The target was RelE, the mRNA-degrading endonuclease toxin of the RelBE toxin-antitoxin system, from Flavobacteriaceae.

Target sequence: MIVEYSKMFLKDIQKISDNTLKKQLLESINLFKNAYSLLEVPNIKKLKGHPEAYRFRLGKYRLGFYYNGKKIEMERFVKRENIYKLFP

Starting nanobody (VHH), numbered sequentially along the chain: QLQLVESGGGLVQAGGSMRLSCAASGTIWNYVVGWHRQAPGKQRELVAKILIGDTEYDDSVKGRFTISRDNTKNTVYLQMNSLKVEDTAVYYCAAGFILTDRPTYWGQGTQVTVSS

In silico complex, binder last:
Amino acid sequence: MIVEYSKMFLKDIQKISDNTLKKQLLESINLFKNAYSLLEVPNIKKLKGHPEAYRFRLGKYRLGFYYNGKKIEMERFVKRENIYKLFP
Amino acid sequence: QLQLVESGGGLVQAGGSMRLSCAASGTIWNYVVGWHRQAPGKQRELVAKILIGDTEYDDSVKGRFTISRDNTKNTVYLQMNSLKVEDTAVYYCAAGFILTDRPTYWGQGTQVTVSS
């Protein structure tokens, strides 16, 4: 799948100093890139009431993204307690 | 296949100033873009980098060098002031995704020579 990054997403991941978390996030991004559909990706939840909006779980963090059947737009990567007020 | 081309290098007297430019063949706003330098017989070292608007500098150049960019021209600049003989090196422009340990794209380099 095609993956694009928002400015907000890049700002979120810029704050990460934990090298293990950086490697895990990069591996997850590569999983999205190599998958044919979201059905192949574990730990995803579609957000009710929000068209095309999903969350991916990575430890204590949540990756908020849009998927239109063609592209993934990475929007937010924040701690789980913050995702519901920041994404969508 | 992002291509990077450096310009602006040359000979300058110690205490002088010089501006390097790095022209990119495409959109660079979503990359970490940096300047690296390599003096003869030394390892290549990071000098400065920029992402979105946040900058980082090696301690040896803080207060003397300024990295900036113009997204409309896909160009990154290194303004070098109060130049020292120790700044003599080949300067390379580099770009990469923020989560990678090393830049993916490198320019050919431009020589900066600071004479005493």

All structures and outcomes came from computed predictions, and none was measured.

The first variant carried p.Gly53Glu in CDR2, and predicted binding improved over the starting design. Gly53 had made no stable contact with the target, whereas Glu53 formed a salt bridge with target Lys7. The gain probably came from placing a negative charge within reach of that lysine, at a position that had offered no side chain. This variant became the current lead.

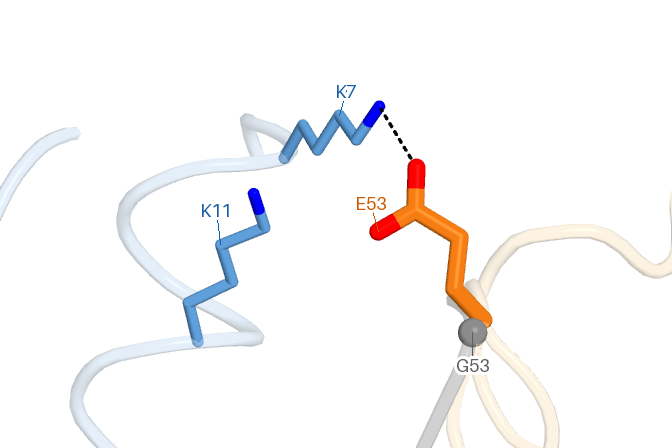
The p.Gly53Glu site near target Lys7 and Lys11, with the old residue in gray, the new one in orange and target residues in blue. Throughout, dashed lines are the polar contacts of just the one model drawn; the text counts only contacts that most of the models share.

The binder bearing p.Phe97Arg in CDR3 was predicted to underperform the current lead by a wide margin. Phe97 had rested against target Tyr5, Leu26 and Ile29, but with arginine the nanobody could not be placed reliably. That largely nonpolar patch plausibly suited an aromatic ring much better than a charged group, which is costly to remove from water. Phe97 was retained.

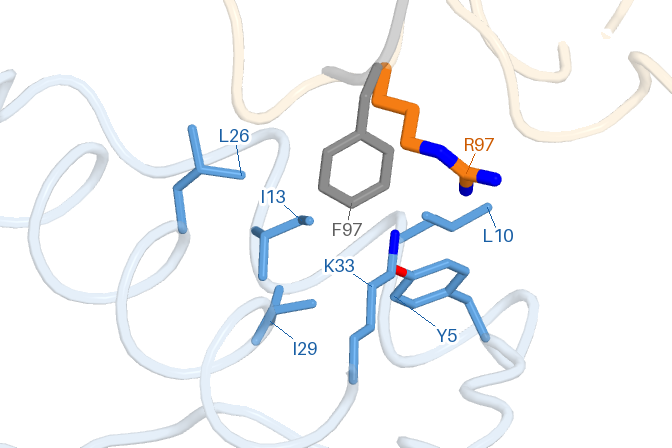
The p.Phe97Arg variant laid onto the earlier pose, beside target Tyr5, Leu26 and Ile29.

With p.Asn30Pro in CDR1, the nanobody was expected to bind more loosely than the current lead. Binder Asn30 had only grazed target Tyr5 and Leu10, while Pro30 lay against target Ile13 and Gln14 in a different binding pose. Proline restricts the backbone and may have reshaped the loop, so its contacts belonged to a rearranged interface and were not simple additions to the old one. The substitution was dropped.

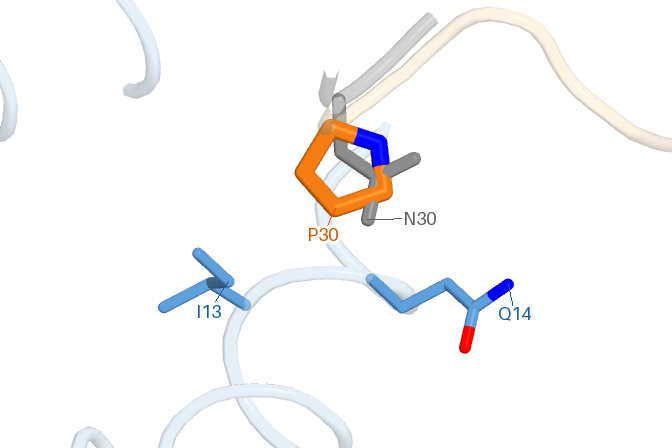
The p.Asn30Pro site with target Ile13 and Gln14, the previous binder superimposed on the new pose.

Modelled binding of the p.Leu99Phe variant fell far below that of the current lead. In CDR3, Leu99 had nestled among the target's helical residues Ile13, Lys22, Leu25 and Leu26, and the variant yielded no trustworthy pose. Both side chains are hydrophobic, so size and shape were the likelier problem: a broad, rigid ring may not have fitted where the branched leucine did. Leu99 stayed.

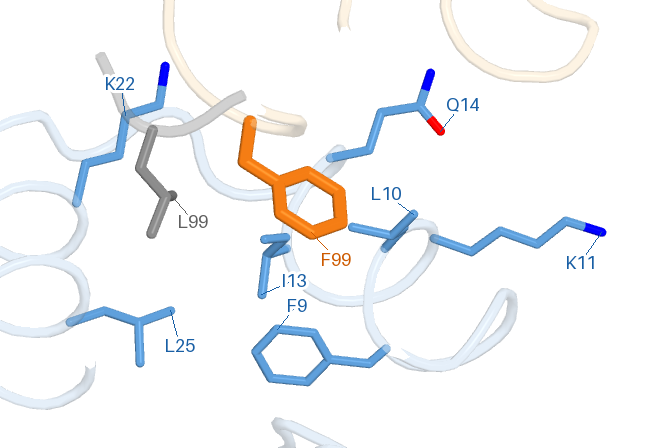
The p.Leu99Phe variant overlaid on the earlier pose, near target Ile13, Lys22 and Leu25.

As a result of p.Glu53Trp, predicted affinity decreased relative to the current lead. The salt bridge from Glu53 to target Lys7 gave way to tryptophan packing against target Lys7 and Lys11. An indole can lie along the hydrocarbon part of a lysine, but here that contact appeared to be worth less than pairing with the charge. Glu53 was kept.

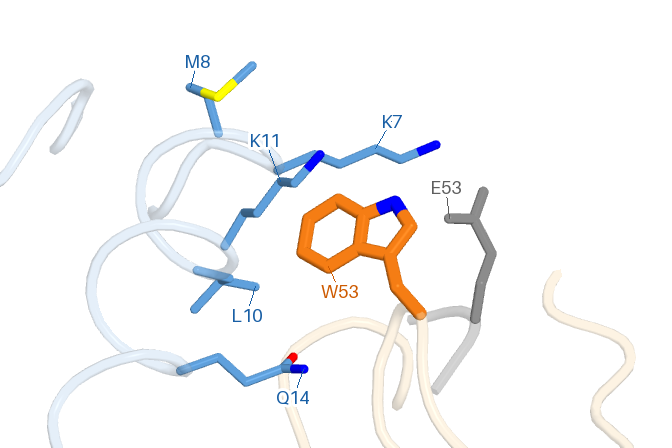
The p.Glu53Trp substitution beside target Lys7, Leu10 and Lys11.

In the p.Ile98Thr variant, computed recognition of the target was poorer than in the current lead. Ile98, between Phe97 and Leu99 in CDR3, had pressed against target Ile13 and Gln14. Thr98 held no lasting contact, and the nanobody sat differently on the target. Threonine keeps the branching of isoleucine but is smaller and more polar, which suggested that nonpolar surface mattered here. The lead was unchanged.

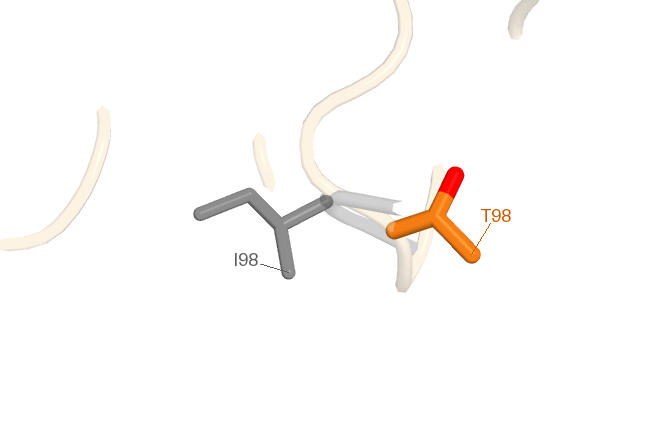
The p.Ile98Thr site with the previous binder laid onto the new pose and no target residue near enough to draw.

For p.Phe97Pro, predicted binding deteriorated sharply versus the current lead. No dependable pose emerged to replace the one in which Phe97 met target Tyr5, Leu26 and Ile29. Proline is uncharged, so the charge of arginine could not be the only way to upset this position. Loss of the large ring was the common factor, possibly compounded here by backbone strain. The variant was set aside.

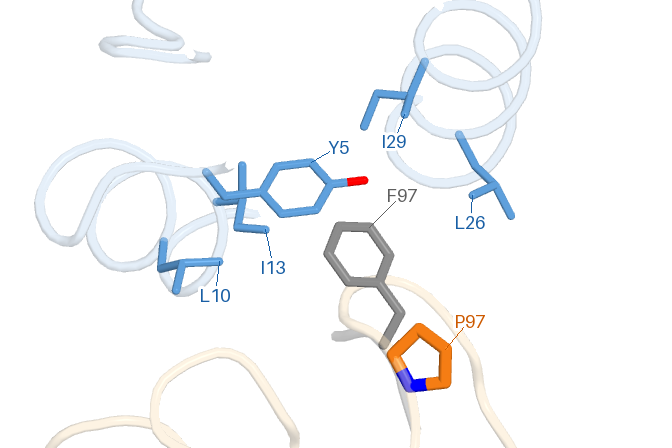
The p.Phe97Pro substitution with target Tyr5, Leu10, Ile13, Leu26 and Ile29.

The binder bearing both p.Asp54Gln and p.Leu99Tyr underperformed the current lead in the prediction. Asp54 in CDR2 had formed a hydrogen bond with target Gln14, but in the altered pose Gln54 had no consistent partner. Tyr99 lay against target Lys11, having left the Ile13, Lys22, Leu25 and Leu26 cluster that held the leucine. A poor fit for an aromatic ring at position 99 would agree with the phenylalanine result, although the two substitutions were not separated. Neither was carried forward.

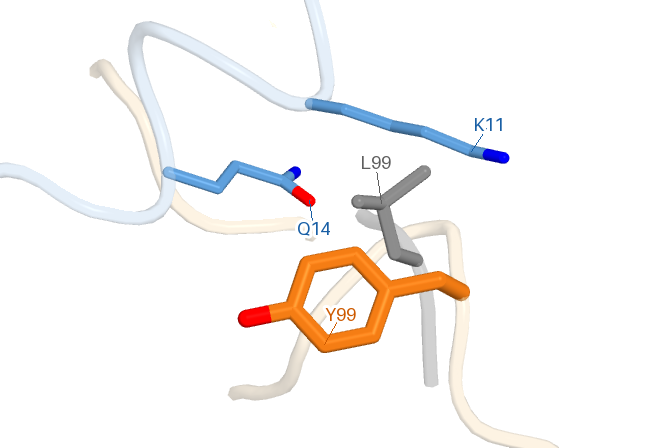
The p.Leu99Tyr site near target Lys11 and Gln14, with the previous binder superimposed on the new pose.

When p.Leu51Val was combined with p.Leu99Tyr, the nanobody was expected to bind far more loosely than the current lead. Leu51 in CDR2 had leaned on target Gln14, and Leu99 on the cluster around target Leu25. The variant's placement was too uncertain to assign new contacts. Shortening residue 51 may have removed support while the tyrosine crowded its site, but the share due to each was unknown. Both leucines remained.

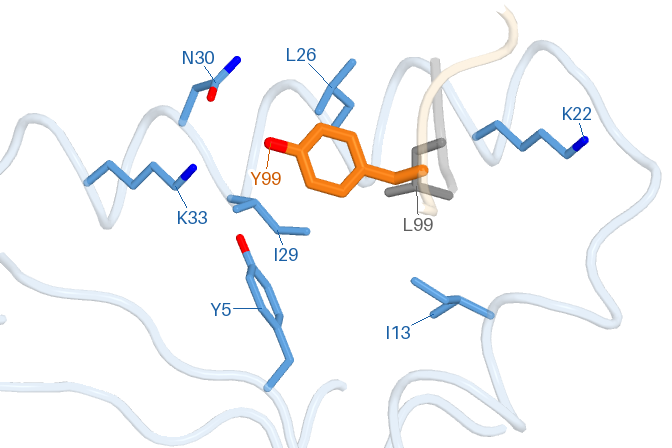
The p.Leu99Tyr site laid onto the earlier pose, with target Ile13, Lys22, Leu26 and Ile29.

The p.Ile52Asp variant's modelled binding fell short of the current lead's. Ile52 in CDR2 had packed against target Lys7, Leu10 and Lys11. Asp52 instead made a salt bridge with target Lys7, while the bridge from binder Glu53 to that lysine disappeared. The nanobody thus seemed to have exchanged one ion pair for another and given up hydrophobic packing in the process. Ile52 was retained.

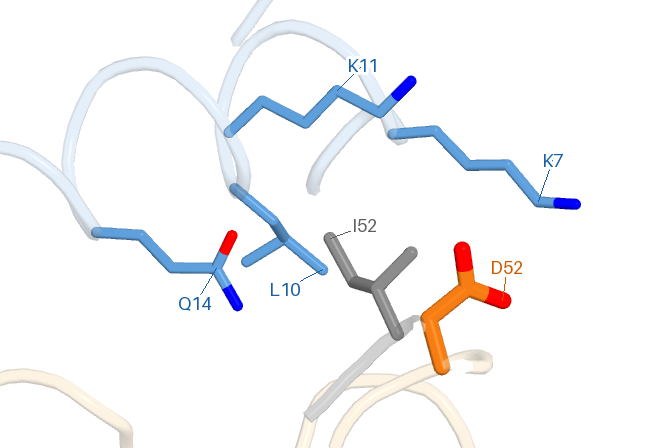
The p.Ile52Asp substitution among target Lys7, Leu10, Lys11 and Gln14.

With p.Asn30Leu and p.Ile98Leu together, predicted affinity dropped far below that of the current lead. Binder Asn30 had brushed target Tyr5 and Leu10, and Ile98 had sat against target Ile13 and Gln14. The variant gave no credible pose, so its contacts could not explain the loss. Leucine differs from isoleucine only in branching, which can matter in a close fit, but the change at position 30 could equally have been responsible. The pair was discarded.

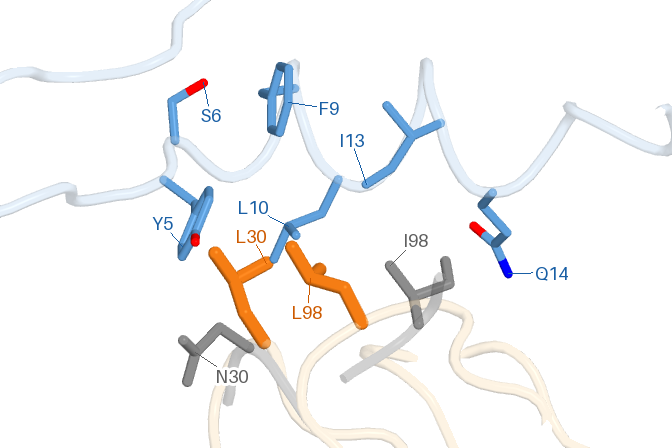
The p.Asn30Leu and p.Ile98Leu substitutions overlaid on the earlier pose, near target Tyr5, Leu10, Ile13 and Gln14.

In the p.Leu51Trp variant, computed recognition of the target was about equal to that of the current lead. Leu51 had packed against target Gln14, whereas Trp51 only skimmed it, and binder Asp54 lost its hydrogen bond to the same residue. Elsewhere, binder Asn30 and Ile98 gained packing with target Leu10, and binder Ile52 with target Gln14. These gains and losses apparently cancelled, and the lead kept Leu51.

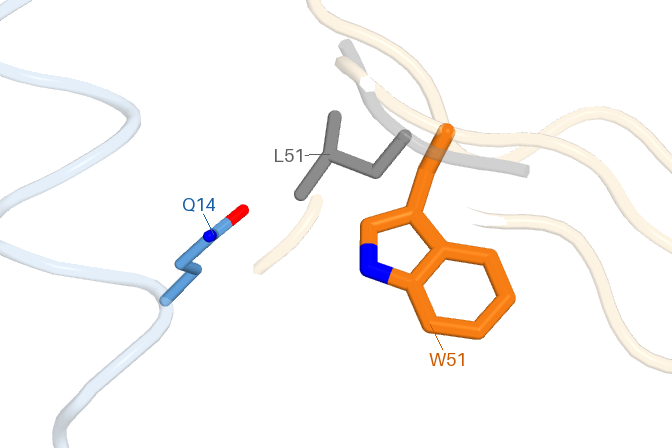
The p.Leu51Trp substitution next to target Gln14.

For p.Phe97Val, predicted binding deteriorated greatly versus the current lead. The nanobody again lacked a reliable pose once the ring facing target Tyr5, Leu26 and Ile29 was gone. Valine is hydrophobic but short, so nonpolar character alone did not seem sufficient to bridge those three residues. Phe97 stayed in place.

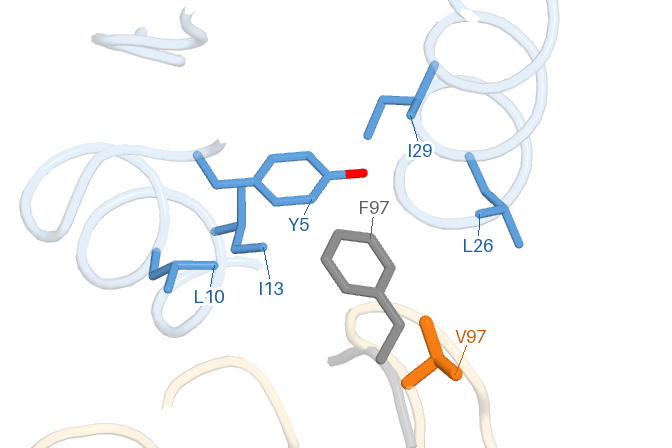
The p.Phe97Val substitution facing target Tyr5, Leu26 and Ile29.

The binder bearing p.Asn30Ser and p.Thr100Glu was predicted to outperform the current lead. Ser30 settled against target Tyr5 and Leu10, which the asparagine had scarcely reached, and binder Ile98 gained packing with target Leu10. In CDR3, Glu100 made only marginal contact with target Leu26, as Thr100 had. The smaller serine may have let CDR1 sit closer, while the glutamate may have suited the lysine-rich surface, but neither was tested alone. Both were carried forward in the new lead.

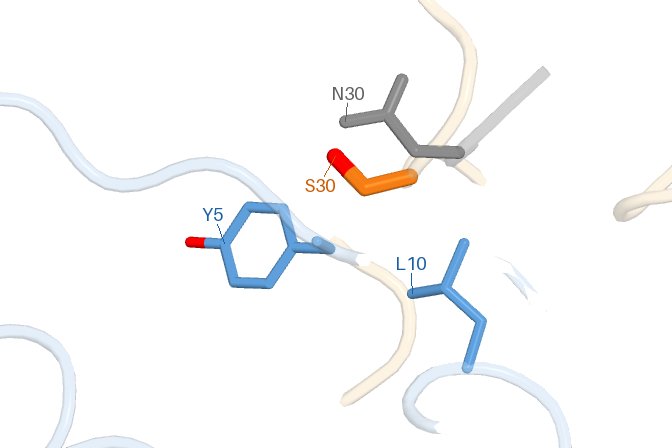
The p.Asn30Ser substitution with target Tyr5 and Leu10.

Once p.Asp101Asn was introduced in CDR3, the nanobody was expected to bind more tightly than the current lead. Asp101 had lightly touched target Asn19, and Asn101 made similarly faint contact with target Asn19 and Lys22. These contacts did not readily explain the gain. Removing a negative charge beside binder Glu100 might have eased repulsion within the loop, though that remained conjecture. This variant became the current lead.

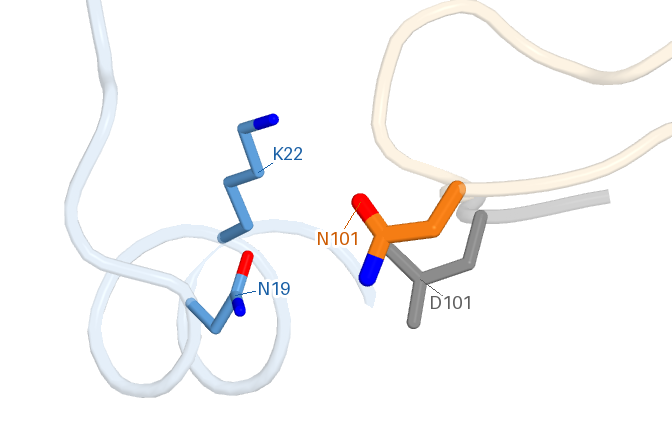
The p.Asp101Asn substitution near target Asn19 and Lys22.

Modelled binding of the variant combining p.Phe97Ser and p.Asn101Pro was far weaker than that of the current lead. Ser97 kept none of the ring's packing with target Tyr5, Leu26 and Ile29, and Pro101 lost the light contacts with target Asn19 and Lys22. The effects reached the other loops: binder Trp29 lost a hydrogen bond to the backbone of target Tyr5, and binder Ile52 no longer packed against target Lys11. Earlier results made removal of Phe97 a likely cause, although the proline could also have distorted CDR3. Neither substitution was kept.

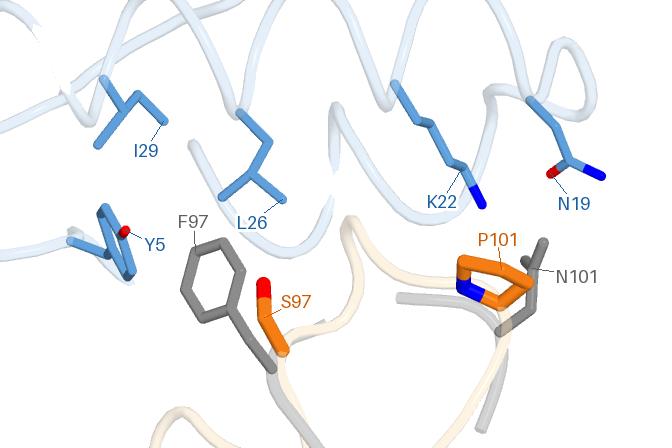
The p.Phe97Ser and p.Asn101Pro substitutions with target Tyr5, Asn19, Lys22, Leu26 and Ile29.

As a result of p.Phe97Ile, predicted affinity decreased steeply from that of the current lead. Phe97 had spanned target Tyr5, Leu26 and Ile29, whereas the isoleucine variant had no well-defined placement. Even a sizeable aliphatic side chain did not substitute, suggesting that the patch favored the reach and flat face of the ring, perhaps through aromatic contact with target Tyr5. The lead was unchanged.

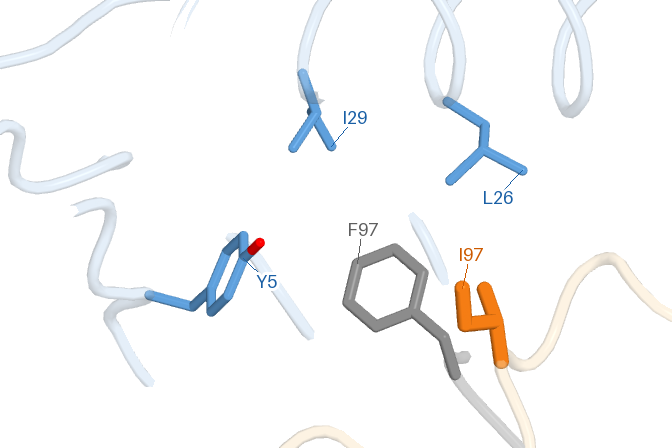
The p.Phe97Ile variant laid onto the earlier pose, beside target Tyr5, Leu26 and Ile29.

The best design overall carried p.Asn30Ser, p.Gly53Glu, p.Thr100Glu and p.Asp101Asn. Its predicted binding was far better than that of the starting nanobody, and its interface was modelled with moderate confidence.

Final sequence: QLQLVESGGGLVQAGGSMRLSCAASGTIWSYVVGWHRQAPGKQRELVAKILIEDTEYDDSVKGRFTISRDNTKNTVYLQMNSLKVEDTAVYYCAAGFILENRPTYWGQGTQVTVSS

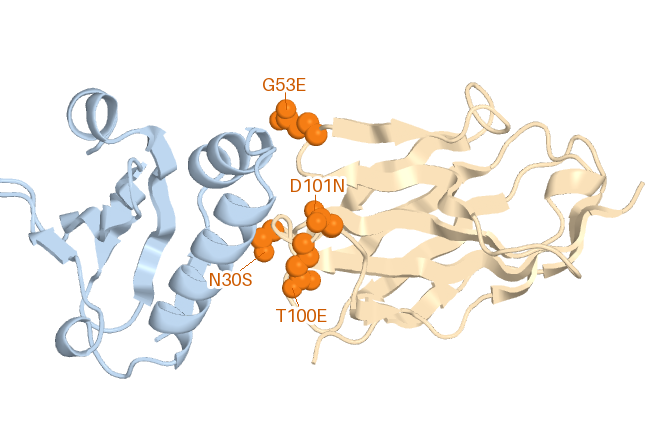
The whole final complex, with the target in pale blue, the binder in pale orange and side chains that differ from the start as orange spheres.

Against this target, the predictions favored a hydrophobic CDR3 segment laid across a mostly helical surface. Binder Phe97 met target Tyr5, Leu26 and Ile29; binder Ile98 met target Leu10, Ile13 and Gln14; and binder Leu99 met target Ile13, Lys22, Leu25 and Leu26. The preferred pattern was an aromatic ring at 97 followed by two branched aliphatic side chains, and every variant lacking Phe97 fared far worse.

Around that core, the predictions favored a CDR2 with nonpolar Ile52 against target Lys7, Leu10 and Lys11, and acidic Glu53 paired with target Lys7. Binder Leu51 and Asp54 engaged target Gln14 through packing and a hydrogen bond, respectively, although tryptophan was tolerated at 51. In CDR1, Trp29 lay against target Lys7 and Leu10 and hydrogen-bonded to the backbone of target Tyr5, but it was never varied. A small serine at binder position 30 and glutamate at 100 were favored as a pair, with neutral asparagine preferred over aspartate at 101.

The predictions argued against replacing the binder's ring at 97, or placing threonine at 98, an aromatic residue at 99 or proline at 30. They also disfavored trading the charge at 53 for bulk, or giving up the packing at 52 for a second acid directed at the same target lysine.